Nanobody variants against a reverse transcriptase-like protein

The target is a reverse transcriptase-like protein from Nitrososphaerota, possibly a single domain of it: MGLTVYIDGGAGDDPKYGFFVKENGRARCERAAGLTNMEAEYHALRLALEWLRGEGAQDEEIVVYSDSKTMVSQVNHEYGINSDELRGLAMDIWPIIGEFSSLSLRWIRRRDNPAGKMLGS

The starting nanobody, numbered sequentially along its chain: EVQLVESGGGLVQPGGSLTLSCAASGFTVSDYDMAWYRQAPGKKRELVAGIIRDGITYYMDSVKGRFTISRDNAKNSVYLQMNSLRAEDTAVYYCARPGPGGGSSRFGFDSWGQGTLVTVSS

The predicted pose of the binder on its target:
Amino acid sequence: MGLTVYIDGGAGDDPKYGFFVKENGRARCERAAGLTNMEAEYHALRLALEWLRGEGAQDEEIVVYSDSKTMVSQVNHEYGINSDELRGLAMDIWPIIGEFSSLSLRWIRRRDNPAGKMLGS
Amino acid sequence: EVQLVESGGGLVQPGGSLTLSCAASGFTVSDYDMAWYRQAPGKKRELVAGIIRDGITYYMDSVKGRFTISRDNAKNSVYLQMNSLRAEDTAVYYCARPGPGGGSSRFGFDSWGQGTLVTVSS
């Protein structure tokens, strides 16, 4: 089964992060109080990956979309991570990604990300 | 040209140890995140361990406490120390440089080595 997951996170007036799954409409949103914008983006990815792992989707074809170019580039190993907090999050995230046989993380424009409307960001 | 050459594989008994080496050329290993993957016969390739450019390491759960990834910047090399080996650790082990081509490709890597075979058998 192929899965398309959209993630988003933000730290504005009502900080939230979460994900939305295109094929089945599953969504989750959590409060992000005390998080920076980047931390919220990382937590959105973590939440989606933990959900995918709990669903037993490790052998599925998965694409995860984010409108955070910086987070996508850091998690895809293109850029280094200079923040201790974001490195800690990435170190939790990379082993989870490594459980999946065909998972990609790709950037999309904010206007193309339906998770943003879901979160009101 | 980026090249990664793995060595150090072999036949070892359960409970034994091996050290795998990865000699890199065409780039400086300390400028990049590096990882070891493995592929057992009939199985898909899976992450084993990684070391990010600032030296911090991460591991799949099944090897935590038994395997150690490390890097020697003077030799431009990456190592995997494998202790307490089990039959399920039998696989071809690959050194890899993950990267943005990896984020756009089916395997998620800029470069792969040819692999080195580890067989754990009594």
């Amino acid at each position: 089964m192929g899965l398309t997951v959209y993630i988003d996170g933000g730290a504005g007036d009502d900080p939230k992060y979460g994900f939305f799954v295109k094929e089945n409409g599953r969504a989750r949103c959590e409060r992000a109080a005390g998080l920076t914008n980047m931390e919220a983006e990382y937590h959105a990815l973590r939440l989606a990956l933990e959900w995918l792992r709990g669903e037993g989707a490790q052998d599925e074809e998965i694409v995860v979309y984010s409108d955070s170019k910086t987070m996508v580039s850091q998690v895809n190993h293109e850029y280094g991570i200079n923040s201790d907090e974001l490195r800690g999050l990435a170190m939790d995230i990379w082993p989870i990604i490594g459980e999946f046989s065909s998972l990609s993380l790709r950037w999309i424009r904010r206007r193309d990300n339906p998770a943003g409307k879901m979160l009101g960001s | 040209e980026v090249q990664l050459v793995e060595s150090g594989g072999g036949l070892v008994q359960p409970g034994g140890s091996l050290t795998l080496s990865c000699a890199a050329s065409g780039f400086t290993v300390s400028d990049y995140d590096m990882a070891w993957y493995r592929q057992a016969p009939g199985k898909k390739r899976e992450l084993v361990a990684g070391i990010i450019r600032d030296g911090i390491t991460y591991y799949m759960d099944s090897v935590k406490g038994r395997f150690t990834i490390s890097r020697d910047n003077a030799k431009n090399s990456v190592y995997l120390q494998m202790n307490s080996l089990r039959a399920e650790d039998t696989a071809v082990y690959y050194c890899a440089r993950p990267g943005p081509g990896g984020g756009s490709s089916r395997f998620g890597f800029d470069s792969w080595g040819q692999g080195t075979l580890v067989t754990v058998s009594s």

All structures and binding effects here are computed, not measured.

Q: The binder's Tyr58, in CDR2, rests against target Trp94 and Pro95. Does Y58A make the binder less effective?

A: Yes, it is predicted to be far less effective. No reliable binding arrangement emerges, probably because alanine's methyl group cannot cover the nonpolar helix surface that the ring did.

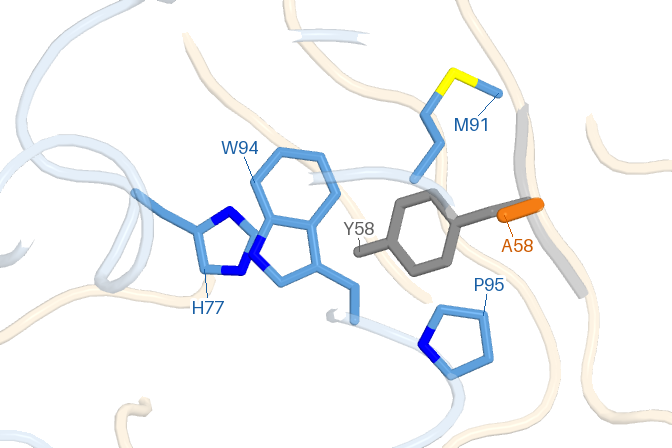
Y58A laid onto the earlier pose, with the old side chain gray, the new one orange, and target His77, Met91, Trp94 and Pro95 blue. Here and below, any dashes link polar atoms that lie close in one sampled model; the text goes by what most predictions agree on, which may be fewer bonds.

Q: Gly99, in the binder's CDR3, grazes target Asn76 and His77. Should the G99A variant bind worse than the best design so far?

A: No, it should bind about the same. Alanine brushes the same residues, so the methyl seems tolerated but unhelpful. The edit is not kept.

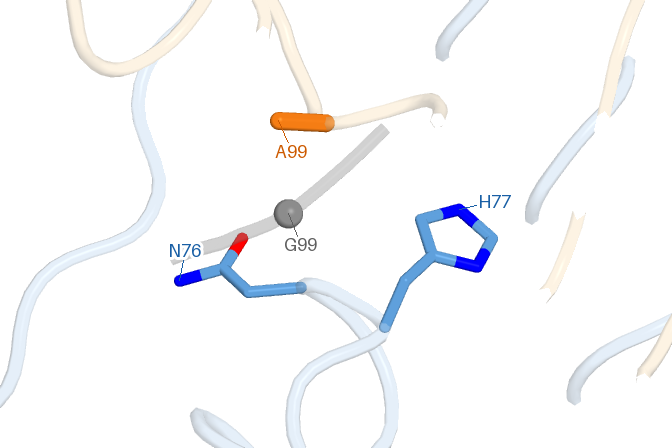
G99A in the new pose, beside target Asn76 and His77.

Q: If Y58V replaces the binder's ring over target Trp94 and Pro95, which way does binding move?

A: Sharply downward, in the prediction. The variant finds no convincing position. Valine is nonpolar, but presumably too short to span this patch.

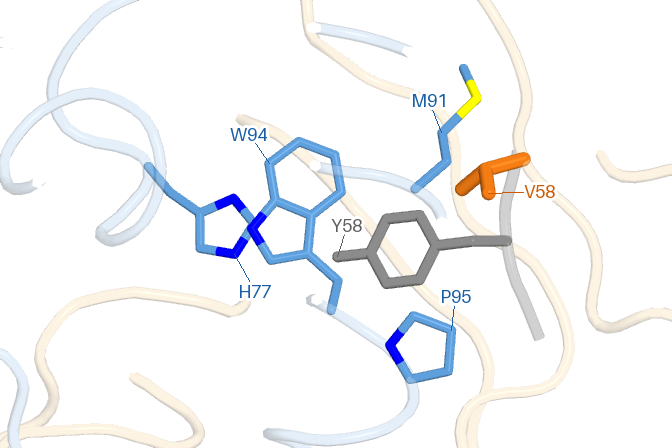
Y58V with target His77, Met91, Trp94 and Pro95.

Q: The binder's Pro98, in CDR3, sits against target His77. Is binding with P98R stronger or weaker?

A: Much weaker, as modelled. The complex becomes uncertain, suggesting that a long, charged side chain is a poor substitute for proline's compact, rigid ring.

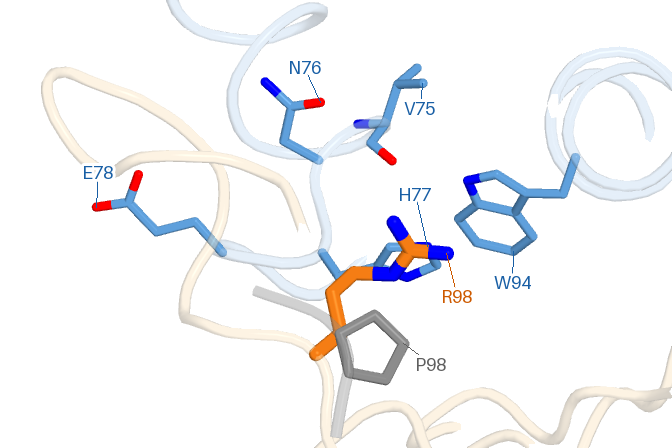
P98R laid onto the earlier pose, near target Asn76, His77 and Glu78.

Q: Asp33, in the binder's CDR1, lies against target His77 and hydrogen-bonds to it. Does D33L make the binder less effective?

A: Yes, predicted binding is far poorer. No dependable pose remains, perhaps because leucine, though similar in shape to aspartate, cannot accept a hydrogen bond.

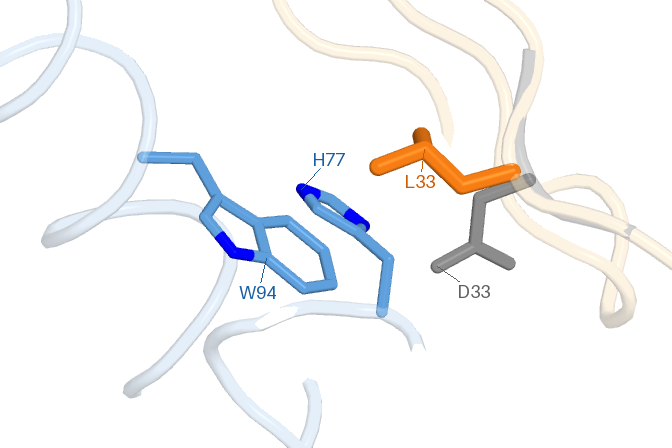
D33L laid onto the earlier pose, near target His77 and Trp94.

Q: Y58I puts isoleucine where the binder's tyrosine meets target Trp94 and Pro95. Should this variant bind worse?

A: Yes, it is expected to bind far worse. Its placement is unresolved. Hydrophobicity alone seems insufficient, and a side chain that branches next to the backbone may fit badly where a flat ring lay.

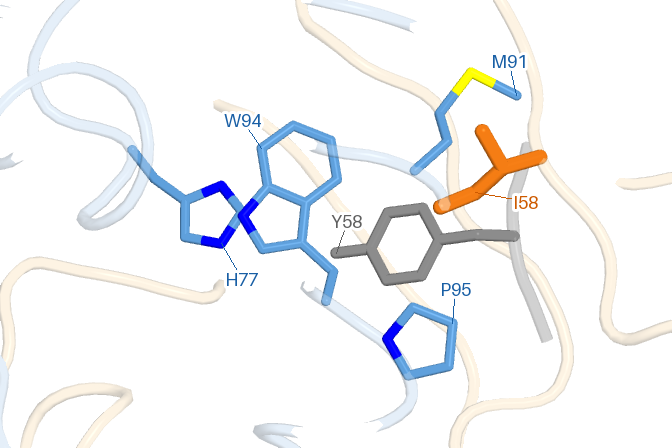
Y58I beside target Met91, Trp94 and Pro95.

Q: Suppose the binder acquires P98H, changing the proline that touches target His77. Where does binding go?

A: Downward, by computation. His98 still contacts target His77, while binder Arg106 and Phe107 gain contacts with target Ser102 and Ile97, respectively. These contacts do not explain the decline, which may reflect losing proline's restraint on the loop.

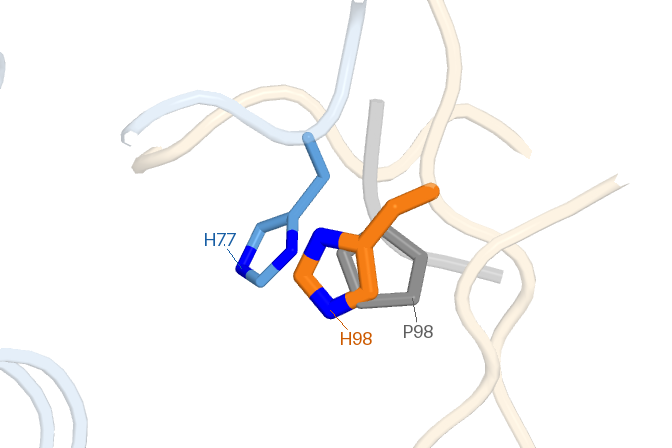
P98H next to target His77.

Q: The binder's Arg53, in CDR2, hydrogen-bonds to the backbone of target His77 and leans on Gly80. Is R53I stronger or weaker?

A: Weaker, the prediction says. Ile53 makes no lasting contact, although binder Ile56 now meets target Arg87. Isoleucine's shorter reach and lack of a side-chain hydrogen-bond donor probably cost it the hold on this loop.

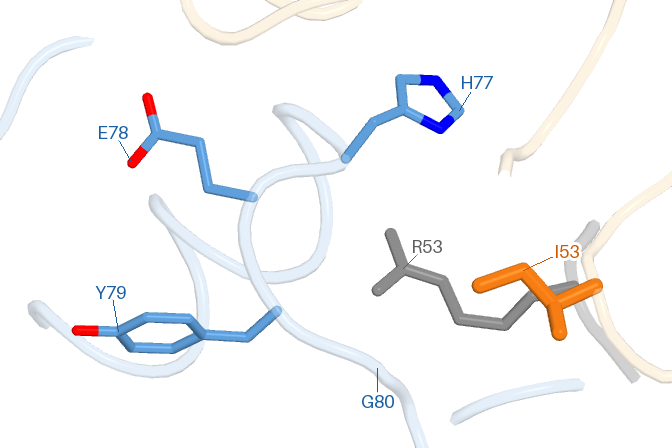
R53I with target His77, Glu78, Tyr79 and Gly80.

Q: Does D33Y, replacing the binder's aspartate bonded to target His77, make binding less effective?

A: Yes, far less effective in the model. The binder cannot be placed with confidence. Tyrosine can hydrogen-bond, but its bulky, neutral side chain is unlikely to mimic a short carboxylate.

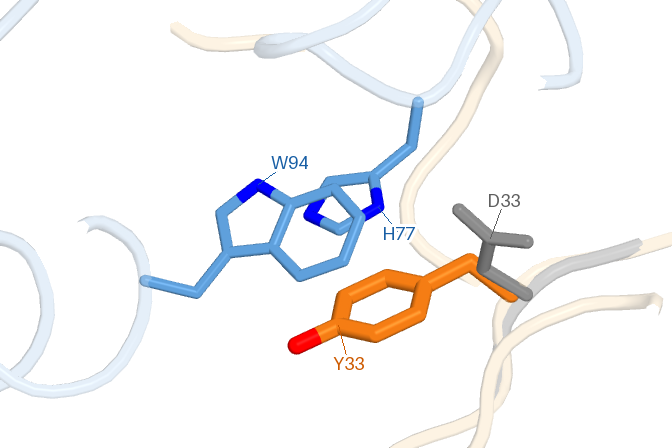
D33Y laid onto the earlier pose, beside target His77 and Trp94.

Q: P98V swaps the binder's proline at target His77 for a residue of similar size. Should it bind worse than the best design so far?

A: Yes, much worse by prediction. No clear complex emerges, which suggests that proline's ring and backbone geometry matter beyond its size.

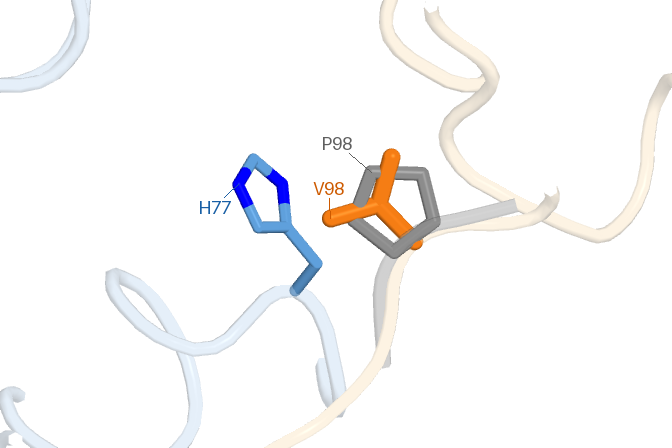
P98V near target His77.

Q: If D33E lengthens the binder's acidic side chain that bonds to target His77, which way does binding move?

A: Steeply downward, as computed. The pose is unreliable even with the charge preserved, so the carboxylate's exact position probably matters.

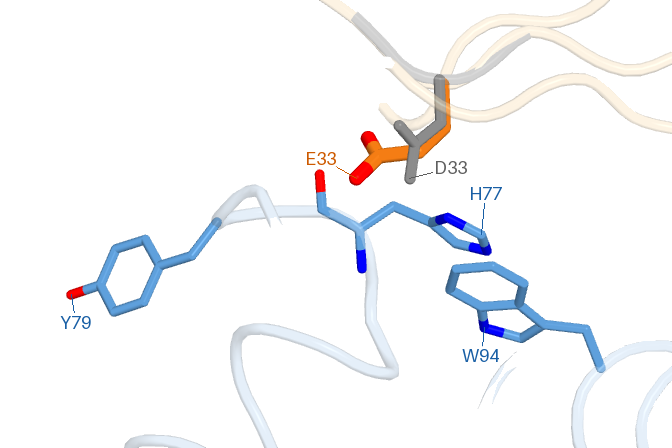
D33E laid onto the earlier pose, with target His77, Tyr79 and Trp94.

Q: Phe107, in the binder's CDR3, has no consistent partner on the target. Is F107N stronger or weaker?

A: Stronger in the prediction, making this the best design so far. Asn107 only skims target Ile97 and Leu103, which hardly explains the gain. A small polar residue may suit the loop better than an unengaged aromatic ring.

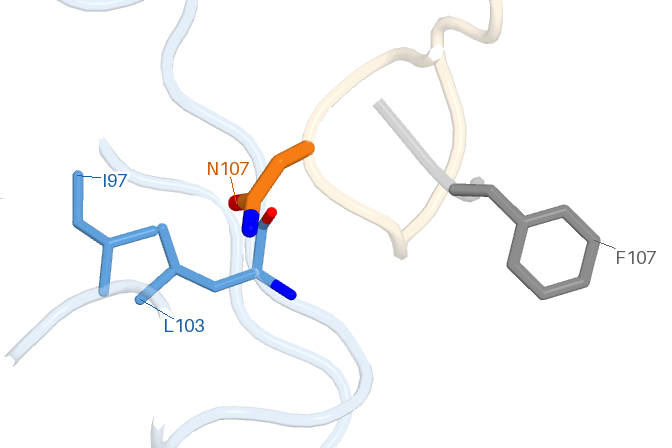
F107N in the new pose, near target Ile97 and Leu103.

Q: With F107N carried forward, binder Arg53 still engages the target's His77 backbone and Gly80. Does adding R53T make the binder less effective?

A: Yes, modelled binding falls. Thr53 holds no stable contact and the binder shifts. Its Ile56 gains target Arg87, but its Ile52 leaves target Met91 and its Met60 leaves target Pro95 and Glu99. Like isoleucine, threonine is probably too short to reach the target loop.

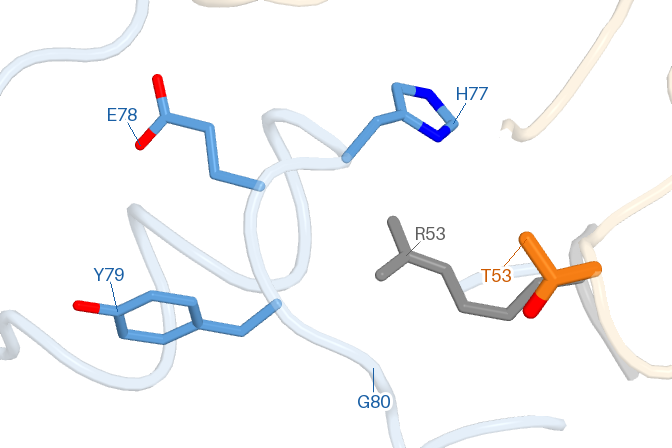
R53T beside target His77, Glu78, Tyr79 and Gly80.

Q: The binder's Ser105, in CDR3, lightly brushes target Ser102, Leu103 and Ser104. Should S105G bind worse than the best design so far?

A: No, about the same is expected. Glycine makes no persistent contact, so those glancing touches apparently contribute little. The serine stays.

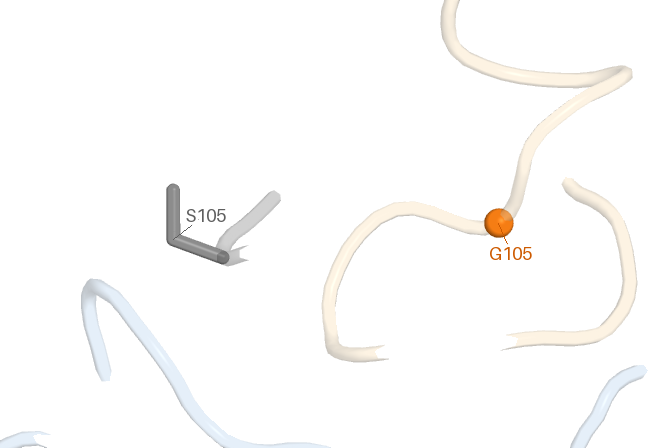
S105G in the new pose, with no target residue close enough to draw.

Q: Binder Tyr58 now covers target Met91, Trp94 and Pro95. If the design acquires Y58L, where does binding go?

A: Downward, according to the prediction. Leu58 keeps only Met91, and the pose moves. Binder Leu47 trades target Gly98 for Pro95, and binder Ile56 picks up target Arg87, while binder Lys44 and Ile52 lose their packing against target Ser101 and Met91, respectively. Leucine seems to replace only part of the ring's surface.

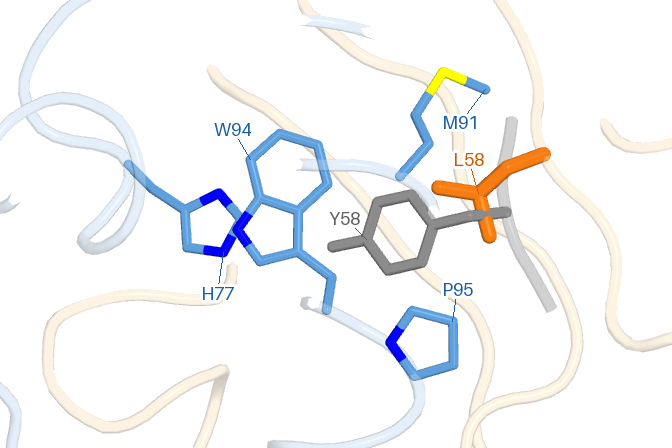
Y58L near target Met91, Trp94 and Pro95.

Q: Ile52, in the binder's CDR2, nestles among target Arg87, Met91 and Trp94. Is I52Y stronger or weaker?

A: Far weaker, as predicted. No trustworthy arrangement is found, plausibly because tyrosine is too large for the space against this helix.

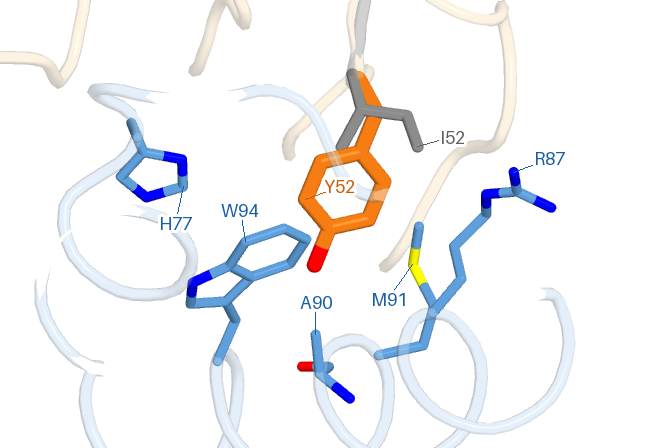
I52Y laid onto the earlier pose, with target Arg87, Ala90, Met91 and Trp94.

Q: The binder's Arg106, in CDR3, touches target Ser101 and hydrogen-bonds to its backbone. Does R106N make the binder less effective?

A: No, it is predicted to be more effective, and the edit joins F107N in the best design so far. Asn106 has no regular target partner, and binder Pro100 loses target Glu78. The contacts do not account for the improvement, though a shorter, neutral residue might help CDR3 settle.

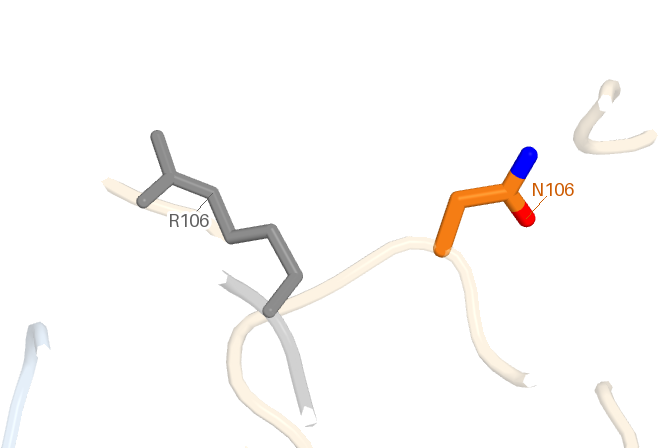
R106N in the new pose, with no target residue near enough to show.

Q: The binder's Ser104, also in CDR3, makes glancing contact with target Phe100 and Ser101. Should adding S104I give worse binding than the best design so far?

A: No, it is expected to bind better, and the edit is kept. Ile104 only grazes the target's Ser104 and Arg106, but the pose shifts, and binder Asn107 gains hydrogen bonds to target Asn76, His77 and the backbone of Val75. The benefit is probably indirect, coming from a better-placed CDR3.

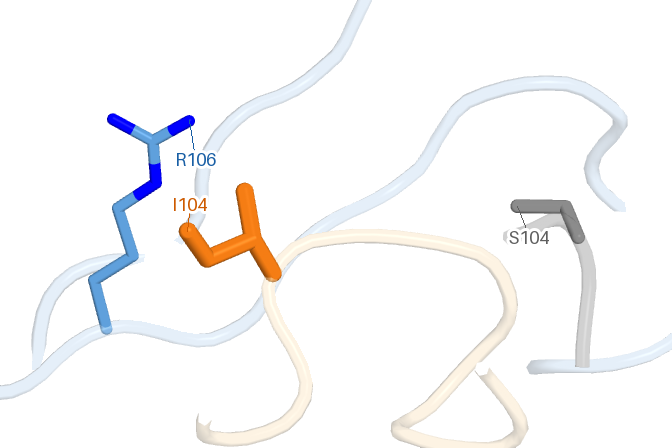
S104I in the new pose, beside the target's Arg106.

The best design overall carries S104I+R106N+F107N, has a confidently modelled interface, and is predicted to bind far better than the start: EVQLVESGGGLVQPGGSLTLSCAASGFTVSDYDMAWYRQAPGKKRELVAGIIRDGITYYMDSVKGRFTISRDNAKNSVYLQMNSLRAEDTAVYYCARPGPGGGISNNGFDSWGQGTLVTVSS

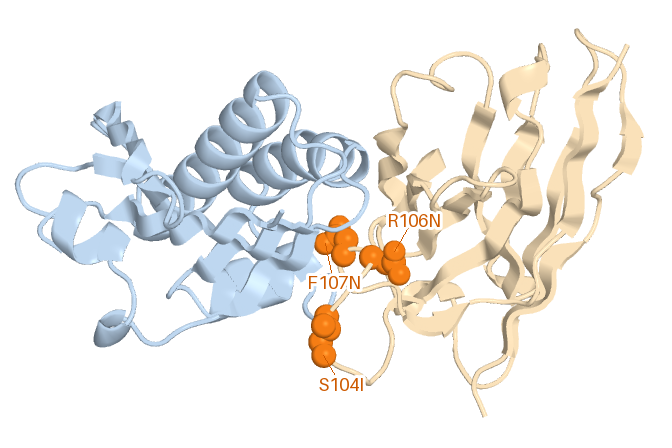
The whole final complex, with the target pale blue, the binder pale orange, and the side chains that differ from the start as orange spheres.

Against this target, the predictions favor a binder that combines nonpolar packing on the helical surface around Trp94 with polar contacts to the loop around His77. On the helical side, they favor a broad aromatic ring at binder position 58, over target Met91, Trp94 and Pro95, with a compact isoleucine at 52. Binder Asp54 forms a salt bridge with target Arg87, and binder Lys44, Leu47, Ile56, Met60 and Phe109 add packing across the site, though no variant tests these positions.

Around target His77, the predictions favor the binder's short, acidic Asp33, its long hydrogen-bond donor Arg53 and its rigid Pro98. They also prefer asparagine at binder position 107, which bonds to that target loop once Ile104 is present, and asparagine over arginine at 106. Binder positions 99 and 105 tolerate the small edits tried. The edits predicted to be worth avoiding are aliphatic replacements for Tyr58, aromatic bulk at 52, shorter side chains at 53, and the replacements tried for Asp33 and Pro98, even one as conservative as aspartate to glutamate.